Client: The target is Cmr5, a CRISPR type III-B protein from Methylacidimicrobium: MQNLEQERACHALKQSKEKNFSRQDVSKLPALILGNGLLATAAFALDGRSRSRMAAAMDAIADHLANRKLTKKRSAEEMLDELSTKNSLNLRLATEEALAYLVYLKRFARNDQEK

The starting design is a 92-residue minibinder: SEEEEVEKLFEKRLKSKIEELKENDDDVDEEFVKKILKVFKKLYKKHRKEIKKLQKSEGIKFIIFVRFNGKVRLIVFLKNGNATAYKAEIKQ

Folding the sequences together gives this model.
Amino acid sequence: MQNLEQERACHALKQSKEKNFSRQDVSKLPALILGNGLLATAAFALDGRSRSRMAAAMDAIADHLANRKLTKKRSAEEMLDELSTKNSLNLRLATEEALAYLVYLKRFARNDQEK
Amino acid sequence: SEEEEVEKLFEKRLKSKIEELKENDDDVDEEFVKKILKVFKKLYKKHRKEIKKLQKSEGIKFIIFVRFNGKVRLIVFLKNGNATAYKAEIKQ
Repeated sequence: MQNLEQERACHALKQSKEKNFSRQDVSKLPALILGNGLLATAAFALDGRSRSRMAAAMDAIADHLANRKLTKKRSAEEMLDELSTKNSLNLRLATEEALAYLVYLKRFARNDQEK
Repeated sequence: SEEEEVEKLFEKRLKSKIEELKENDDDVDEEFVKKILKVFKKLYKKHRKEIKKLQKSEGIKFIIFVRFNGKVRLIVFLKNGNATAYKAEIKQ
């Protein structure tokens, strides 16, 4: 059984290989989350189709949060809907975990030239 | 009044969304933009009373409109850090 740091790192590495996002997409997310919150950032990434790579990074975050039992659903869309209740008990914890996870996702994400 | 504040916030965000949709790289035509705006207006009208209660009881920080996966969402962000979302399908 892995410790939490190992879990974050292993999951982030796998997602960086499987999903279509780059370091540039991931690097914007911590500031957006700190400034606007997890849900507003997820909504921004999902709105329309113009930010599909950032949406893929949000999907990686959502999958990790589900592994941590902070959400029941695994996609960014489902995470947005699940946590958009006026009485969400897990939103603060989910936000803190997303920020901690992003340290590893940013580290393992490839830059655009490597793609 | 607080009711007038909510209406101003909605109108401001609706205007902003219209500008965004006109500049969208998805190549969305004008008829589709009109359909989306009608759905946002209907969604707000359907939930107007509840949204105004939220302003009075919790305080609204901001509202956003999003569109993805065949659905639209009106998301009301509260000053306490939580949010409430209202959804509608985009009819074909």

Where do they meet?

Consultant: The binder lays its strands across target helices bearing the nonpolar Leu39, Ala40, Ala43, Leu46 and Leu80 and the acidic Glu77 and Asp81. It also meets two target loops, one around Asp47 and Gly48, the other around Lys86. All structures here are computed models of the pair, so every binding outcome is a prediction rather than a measurement.

Client: What does F68A do to the binder?

Consultant: It is predicted to improve binding. Phe68, on the first strand, rests against the target's Leu46 and Glu77, while alanine hardly reaches either. Since less contact does better, the ring may be an awkward fit beside that carboxylate. This becomes the working design.

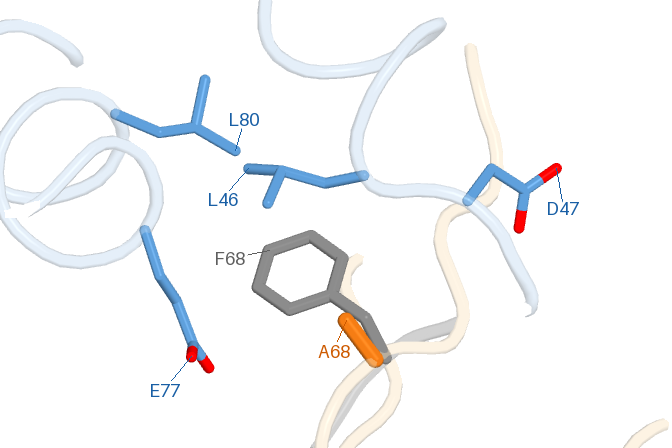
F68A near the target's Leu46, Asp47, Glu77 and Leu80, with the old side chain gray, the new one orange and target residues blue. The close-ups each come from a single predicted structure, whose polar contacts are dashed; some don't hold up in repeat predictions, and the text doesn't count them.

Client: And A68R/T84V on top of that?

Consultant: The pair is favored by the calculation and joins the working design. Arg68 lies against the target's Leu46 and hydrogen-bonds to the backbone of Leu46 and Gly48, which alanine's methyl cannot do. On the binder's third strand, Val84 packs against the target's Lys86, which threonine only grazed. Binder residues Leu54 and Glu58 gain contact with that lysine, while Asn69 and Leu78 lose some packing. Either change could account for the gain.

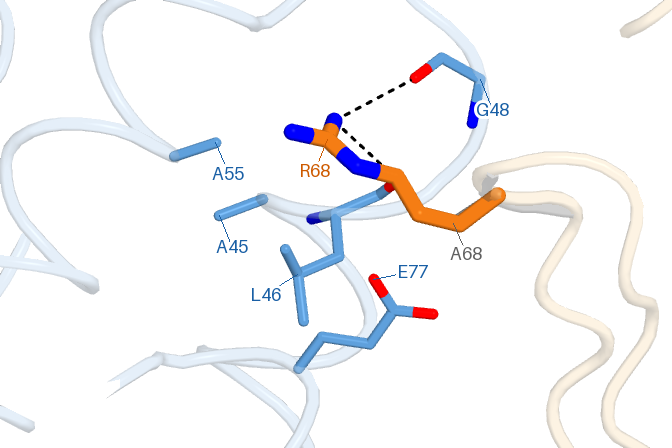
A68R with the target's Ala45, Leu46, Gly48, Ala55 and Glu77.

Client: What about reversing a charge with E20K?

Consultant: Predicted binding is essentially unchanged, so Glu20 stays. From the binder's first helix, it sits near the target's like-charged Asp47 but forms a salt bridge with Arg51. Lysine keeps no steady contact, so losing the repulsion and the attraction may cancel out.

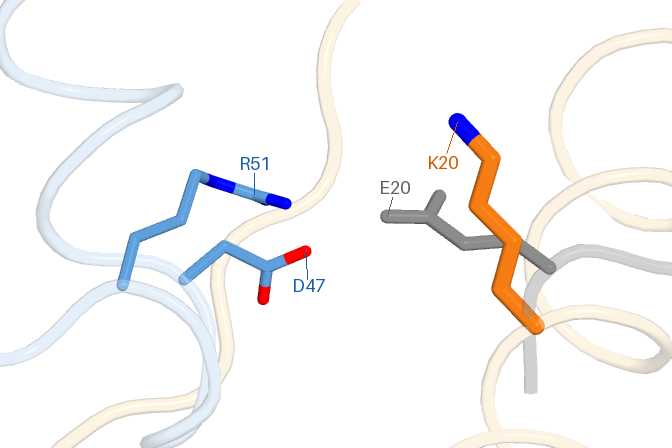
E20K with the target's Asp47 and Arg51.

Client: How does L54E fare?

Consultant: It is computed to be neutral, and Leu54 remains. Glutamate at this position on the second helix keeps leucine's packing against the target's Lys86 and adds a salt bridge, but the binder's Glu58 stops packing there. One acidic partner may simply be displacing another.

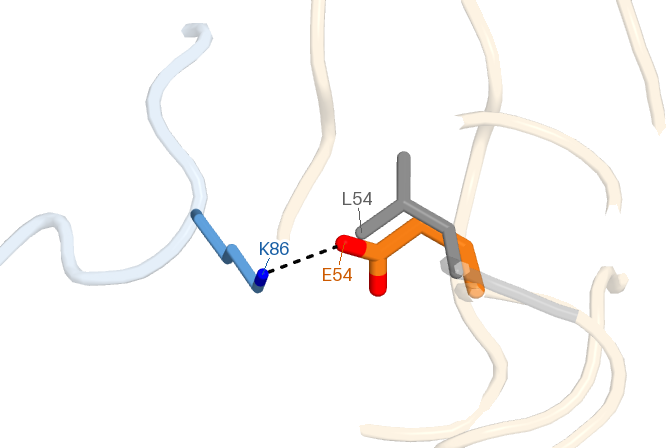
L54E beside the target's Lys86.

Client: What happens with R73Y?

Consultant: It is predicted to impair binding severely, so the working design keeps Arg73. From the second strand, that arginine forms salt bridges with the target's Glu77 and Asp81. Tyrosine hydrogen-bonds to both but brings no charge, which probably matters against two carboxylates. The binder's Lys71 picks up Glu77 and its Ala85 gains packing, but its Leu54, Glu58 and Asn82 lose contacts with the target's Lys86.

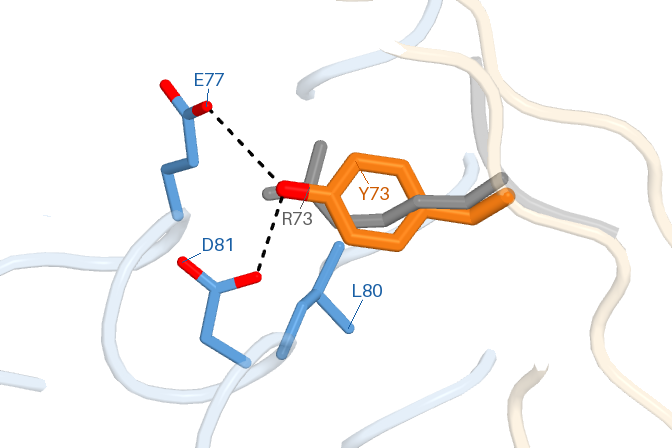
R73Y with the target's Glu77, Leu80 and Asp81.

Client: And D26S?

Consultant: The calculation is indifferent to it, and Asp26 stays. Neither side chain in this binder loop touches the target consistently, so there is little at the interface to gain or lose.

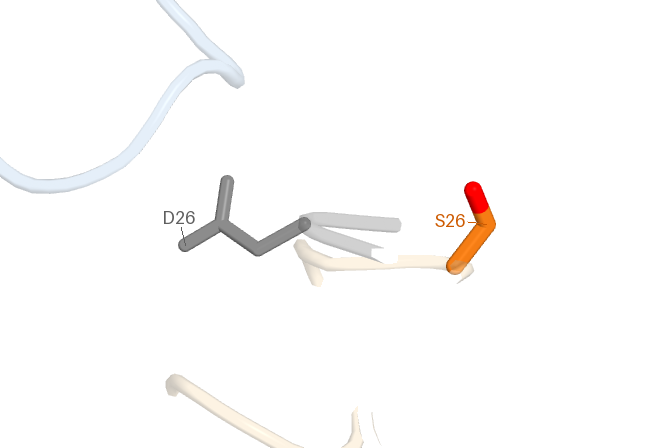
D26S, with the old binder laid onto the new pose and no target residue close enough to draw.

Client: What does V84G do?

Consultant: It is strongly disfavored by the calculation, so Val84 is retained. Valine packs against the target's Lys86, whereas glycine merely brushes Ser84, and the binder's Glu58 loses its packing on the lysine too. Valine also suits a strand, while glycine tends to loosen one, so both contact and local structure may suffer.

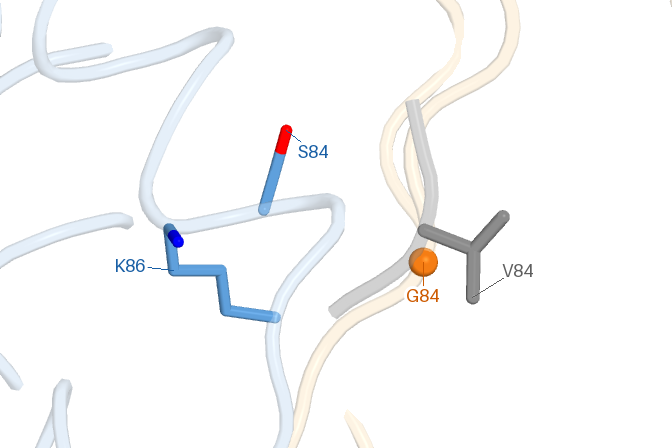
V84G with the target's Ser84 and Lys86.

Client: How about F77V?

Consultant: That change is computed to be unfavorable and is left out. The binder's Phe77 reaches from the second strand to the target's Leu39 and Ala40. Valine is also nonpolar but appears too short to cover them, and the binder's Val66 loses contact with the target's Leu46 as well.

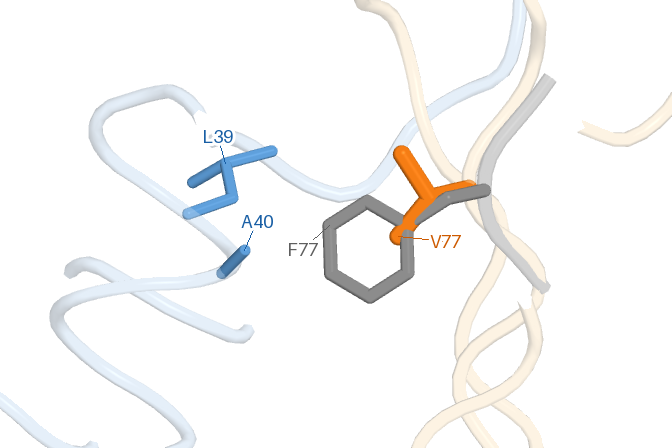
F77V with the target's Leu39 and Ala40.

Client: What is the result of N24D?

Consultant: Predicted binding holds level, and the working design is unaltered. Asn24, in a binder loop, only skims the target's Ser50. Aspartate makes no lasting contact, so its added charge finds no steady partner.

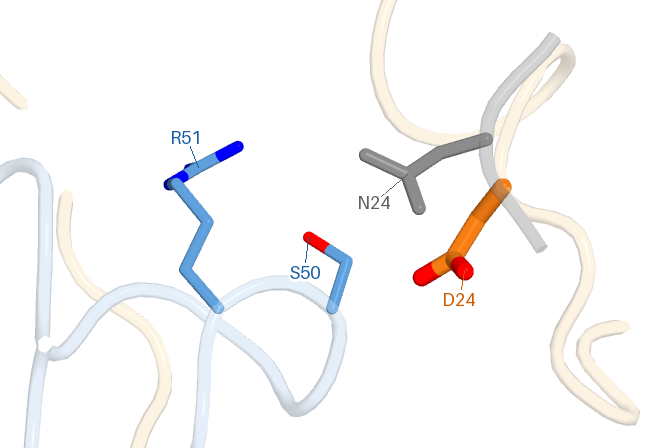
N24D with the target's Ser50 and Arg51.

Client: And the pair E58Y/K87L?

Consultant: Together they are computed to be neutral, and neither is adopted. On the second helix, Glu58 gives up packing and a salt bridge with the target's Lys86 for a tyrosine that just grazes Lys86 and Asn87. On the third strand, leucine loses Lys87's bridge to the target's Asp81. The binder's Leu78 gains packing on Lys86, which may compensate, or those bridges may contribute little.

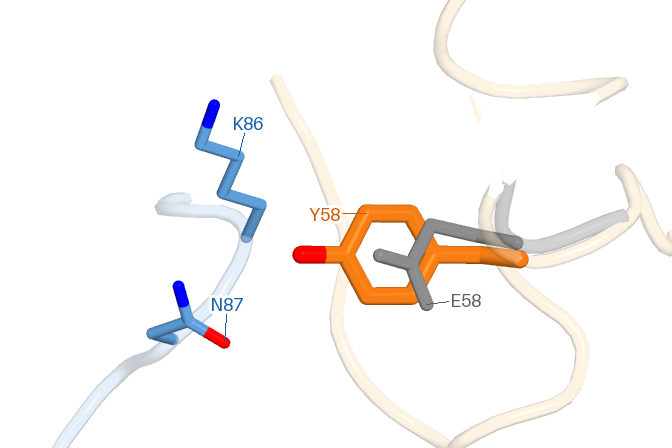
E58Y with the target's Lys86 and Asn87.

Client: What about L54K?

Consultant: It is predicted to impair binding, so Leu54 stays. Lysine loses leucine's contact with the target's Lys86, the binder's Glu58 and Val84 stop packing there, and its Ala83 loses a backbone hydrogen bond to the target's Thr85. Since leucine and glutamate are both accepted, repulsion between the two lysines is a plausible cause.

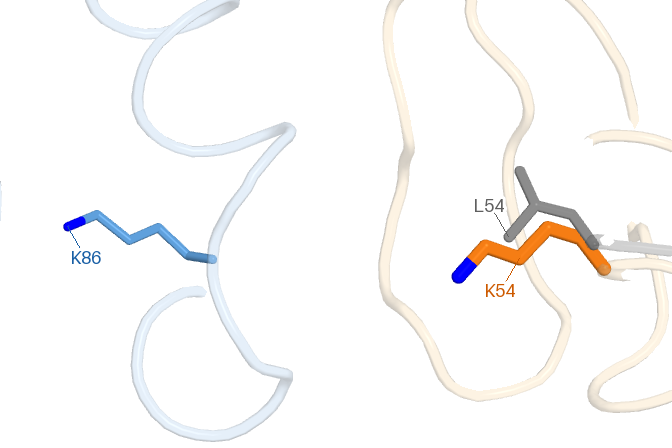
L54K beside the target's Lys86.

Client: How does E58Q compare?

Consultant: The calculation shows no real difference, and Glu58 remains. Glutamine has a similar shape but no charge, and it loses the salt bridge and most of the packing with the target's Lys86. This suggests the bridge is dispensable, as exposed ion pairs often are.

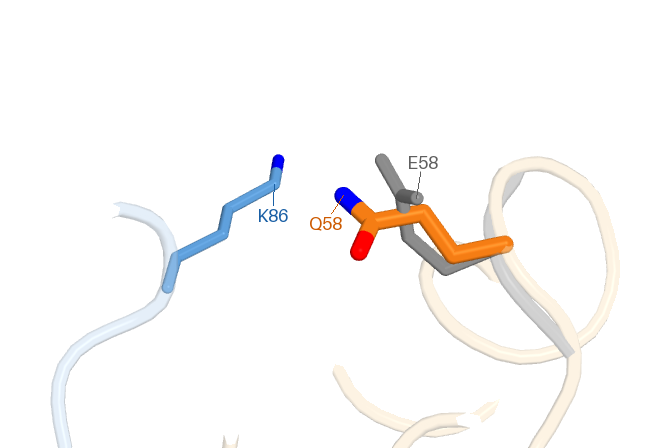
E58Q beside the target's Lys86.

Client: What comes of R73N/F77V?

Consultant: The pair is computed to be highly unfavorable and is set aside. No reliable binding arrangement emerges, so the new contacts are unknown. The changes remove the arginine that bridges the target's Glu77 and Asp81 and the ring that covers Leu39 and Ala40. F77V is already disfavored alone, and a short, neutral Asn73 probably compounds the loss.

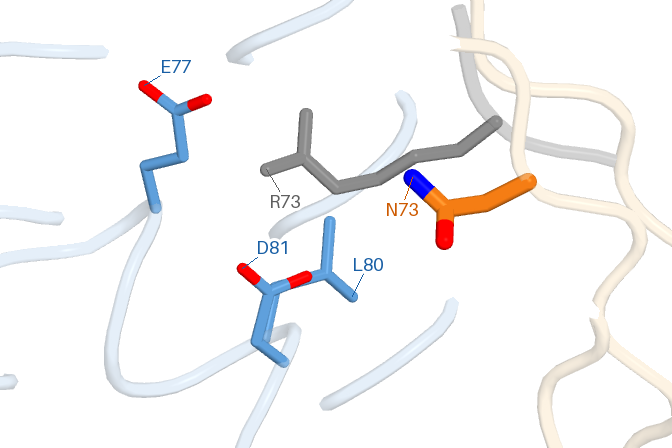
R73N with the target's Glu77, Leu80 and Asp81.

Client: And D26E/L78I?

Consultant: This design is heavily disfavored by the calculation, so neither change is kept. Its position on the target is too uncertain to read. The old contacts don't explain the result: the binder's Asp26 has no steady partner, and Leu78, on the second strand, scarcely meets the target's Lys86. Neither change can be singled out.

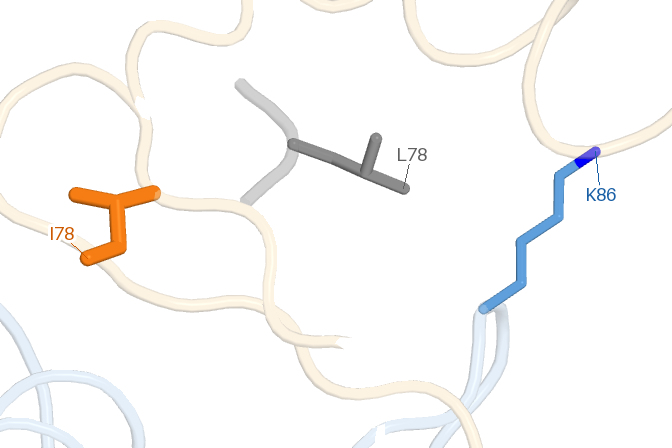
L78I near the target's Lys86, with the variant laid onto the earlier design's pose.

Client: What does A83F do?

Consultant: It is predicted to impair binding sharply, and Ala83 stays. This third-strand alanine makes a backbone hydrogen bond with the target's Thr85, holding the two chains close. With phenylalanine, no dependable complex is modelled. The likely reason is that the ring has no room there.

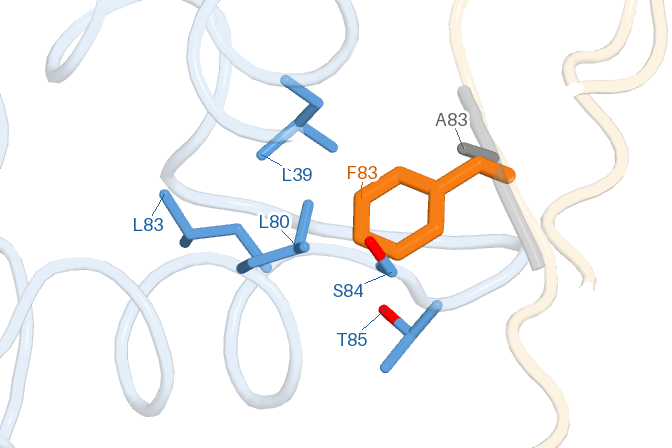
A83F with the target's Leu39, Leu80, Leu83, Ser84 and Thr85, the variant laid onto the earlier design's pose.

Client: How about L78M?

Consultant: Predicted binding is about the same, so Leu78 remains. Methionine packs against the target's Lys86, where leucine makes only glancing contact. Several binder residues already surround that lysine, so another may add little.

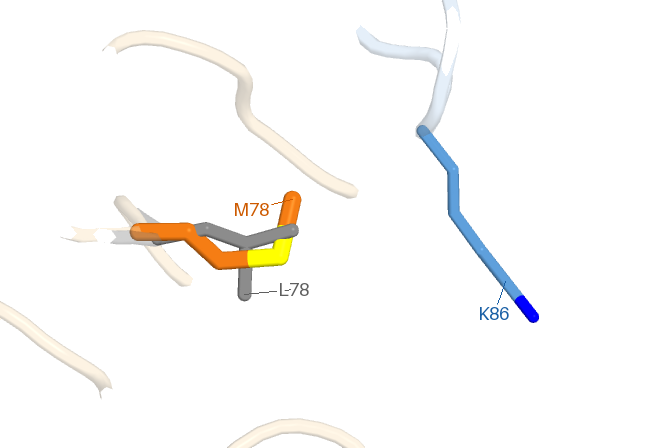
L78M beside the target's Lys86.

Client: And I64M?

Consultant: It is computed to be favorable and enters the working design. Ile64, on the first strand, sits against the target's Ala40 and Ala43. Methionine keeps both and extends to Phe44, although the binder's Val66 loses its packing on Leu46. The longer, unbranched side chain probably covers this nonpolar helix face more fully.

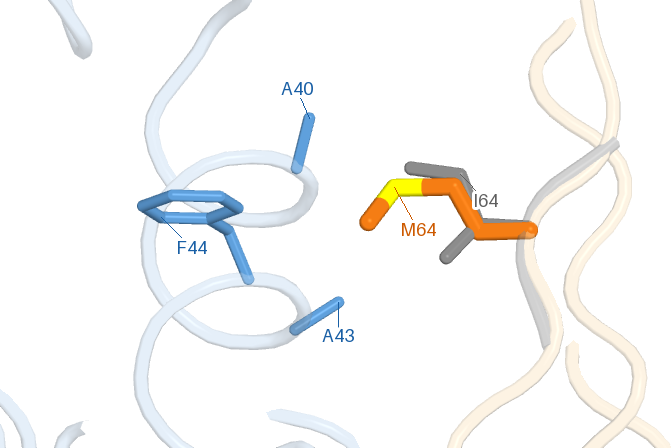
I64M with the target's Ala40, Ala43 and Phe44.

Client: What is the effect of N82H?

Consultant: The calculation neither favors nor disfavors it, and Asn82 stays. This third-strand asparagine packs against the target's Lys86 and hydrogen-bonds to its backbone. Histidine loses the bond but spreads across Lys86, Asn87 and Ser88, apparently an even trade.

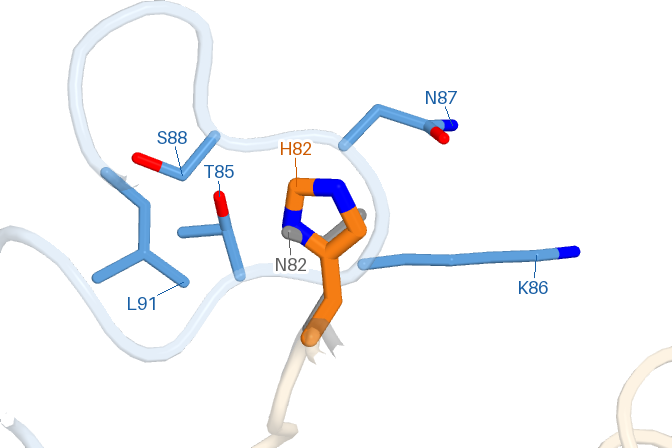
N82H with the target's Thr85, Lys86, Asn87, Ser88 and Leu91.

Client: And R67L/N82H?

Consultant: It too is computed to be neutral, and is not carried forward. His82 makes the same trade as before. On the first strand, Leu67 retains Arg67's hydrogen bonds to the target's Asp47 and Gly48, as they use the binder's backbone. The binder's Val66 regains packing on the target's Leu46, and its Ala85 adds a backbone bond to Ser84, without predicted benefit.

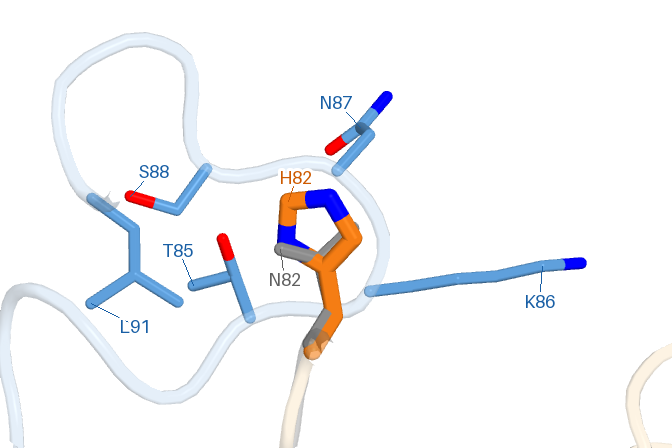
N82H with the target's Thr85, Lys86, Asn87, Ser88 and Leu91.

Client: Which design is best overall?

Consultant: The one carrying I64M/F68R/T84V relative to the start. It is predicted to bind far better than the starting design, and its interface is modelled with confidence.

Its sequence is: SEEEEVEKLFEKRLKSKIEELKENDDDVDEEFVKKILKVFKKLYKKHRKEIKKLQKSEGIKFIMFVRRNGKVRLIVFLKNGNAVAYKAEIKQ

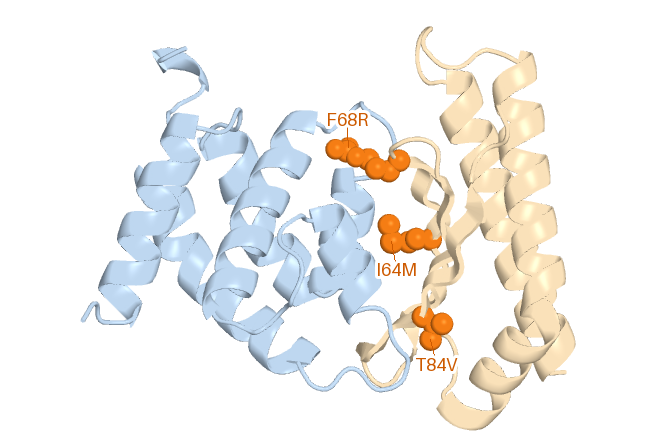
The final complex, with the target pale blue, the binder pale orange and side chains that differ from the start as orange spheres.

Client: So what does this target want from a binder?

Consultant: The predictions favor nonpolar side chains long enough to cover the target's Leu39, Ala40, Ala43 and Phe44, as the binder's Met64 and Phe77 do. They favor arginine at binder position 73, facing the target's Glu77 and Asp81. At 68, alanine is preferred to phenylalanine, and arginine reaching the target's backbone does better still, though that gain is shared with Val84.

Along the target's loops, the models keep backbone hydrogen bonds from binder positions 67 and 83. They favor a small residue at 83, valine at 84 against the target's Lys86, and leucine or glutamate at 54. Extra packing or salt bridges around that lysine bring little on their own.

The changes to avoid, by these predictions, are losing the charge at binder position 73, shortening 77, adding bulk at 83, and placing glycine at 84 or lysine at 54. D26E/L78I is also disfavored, for reasons the contacts leave open.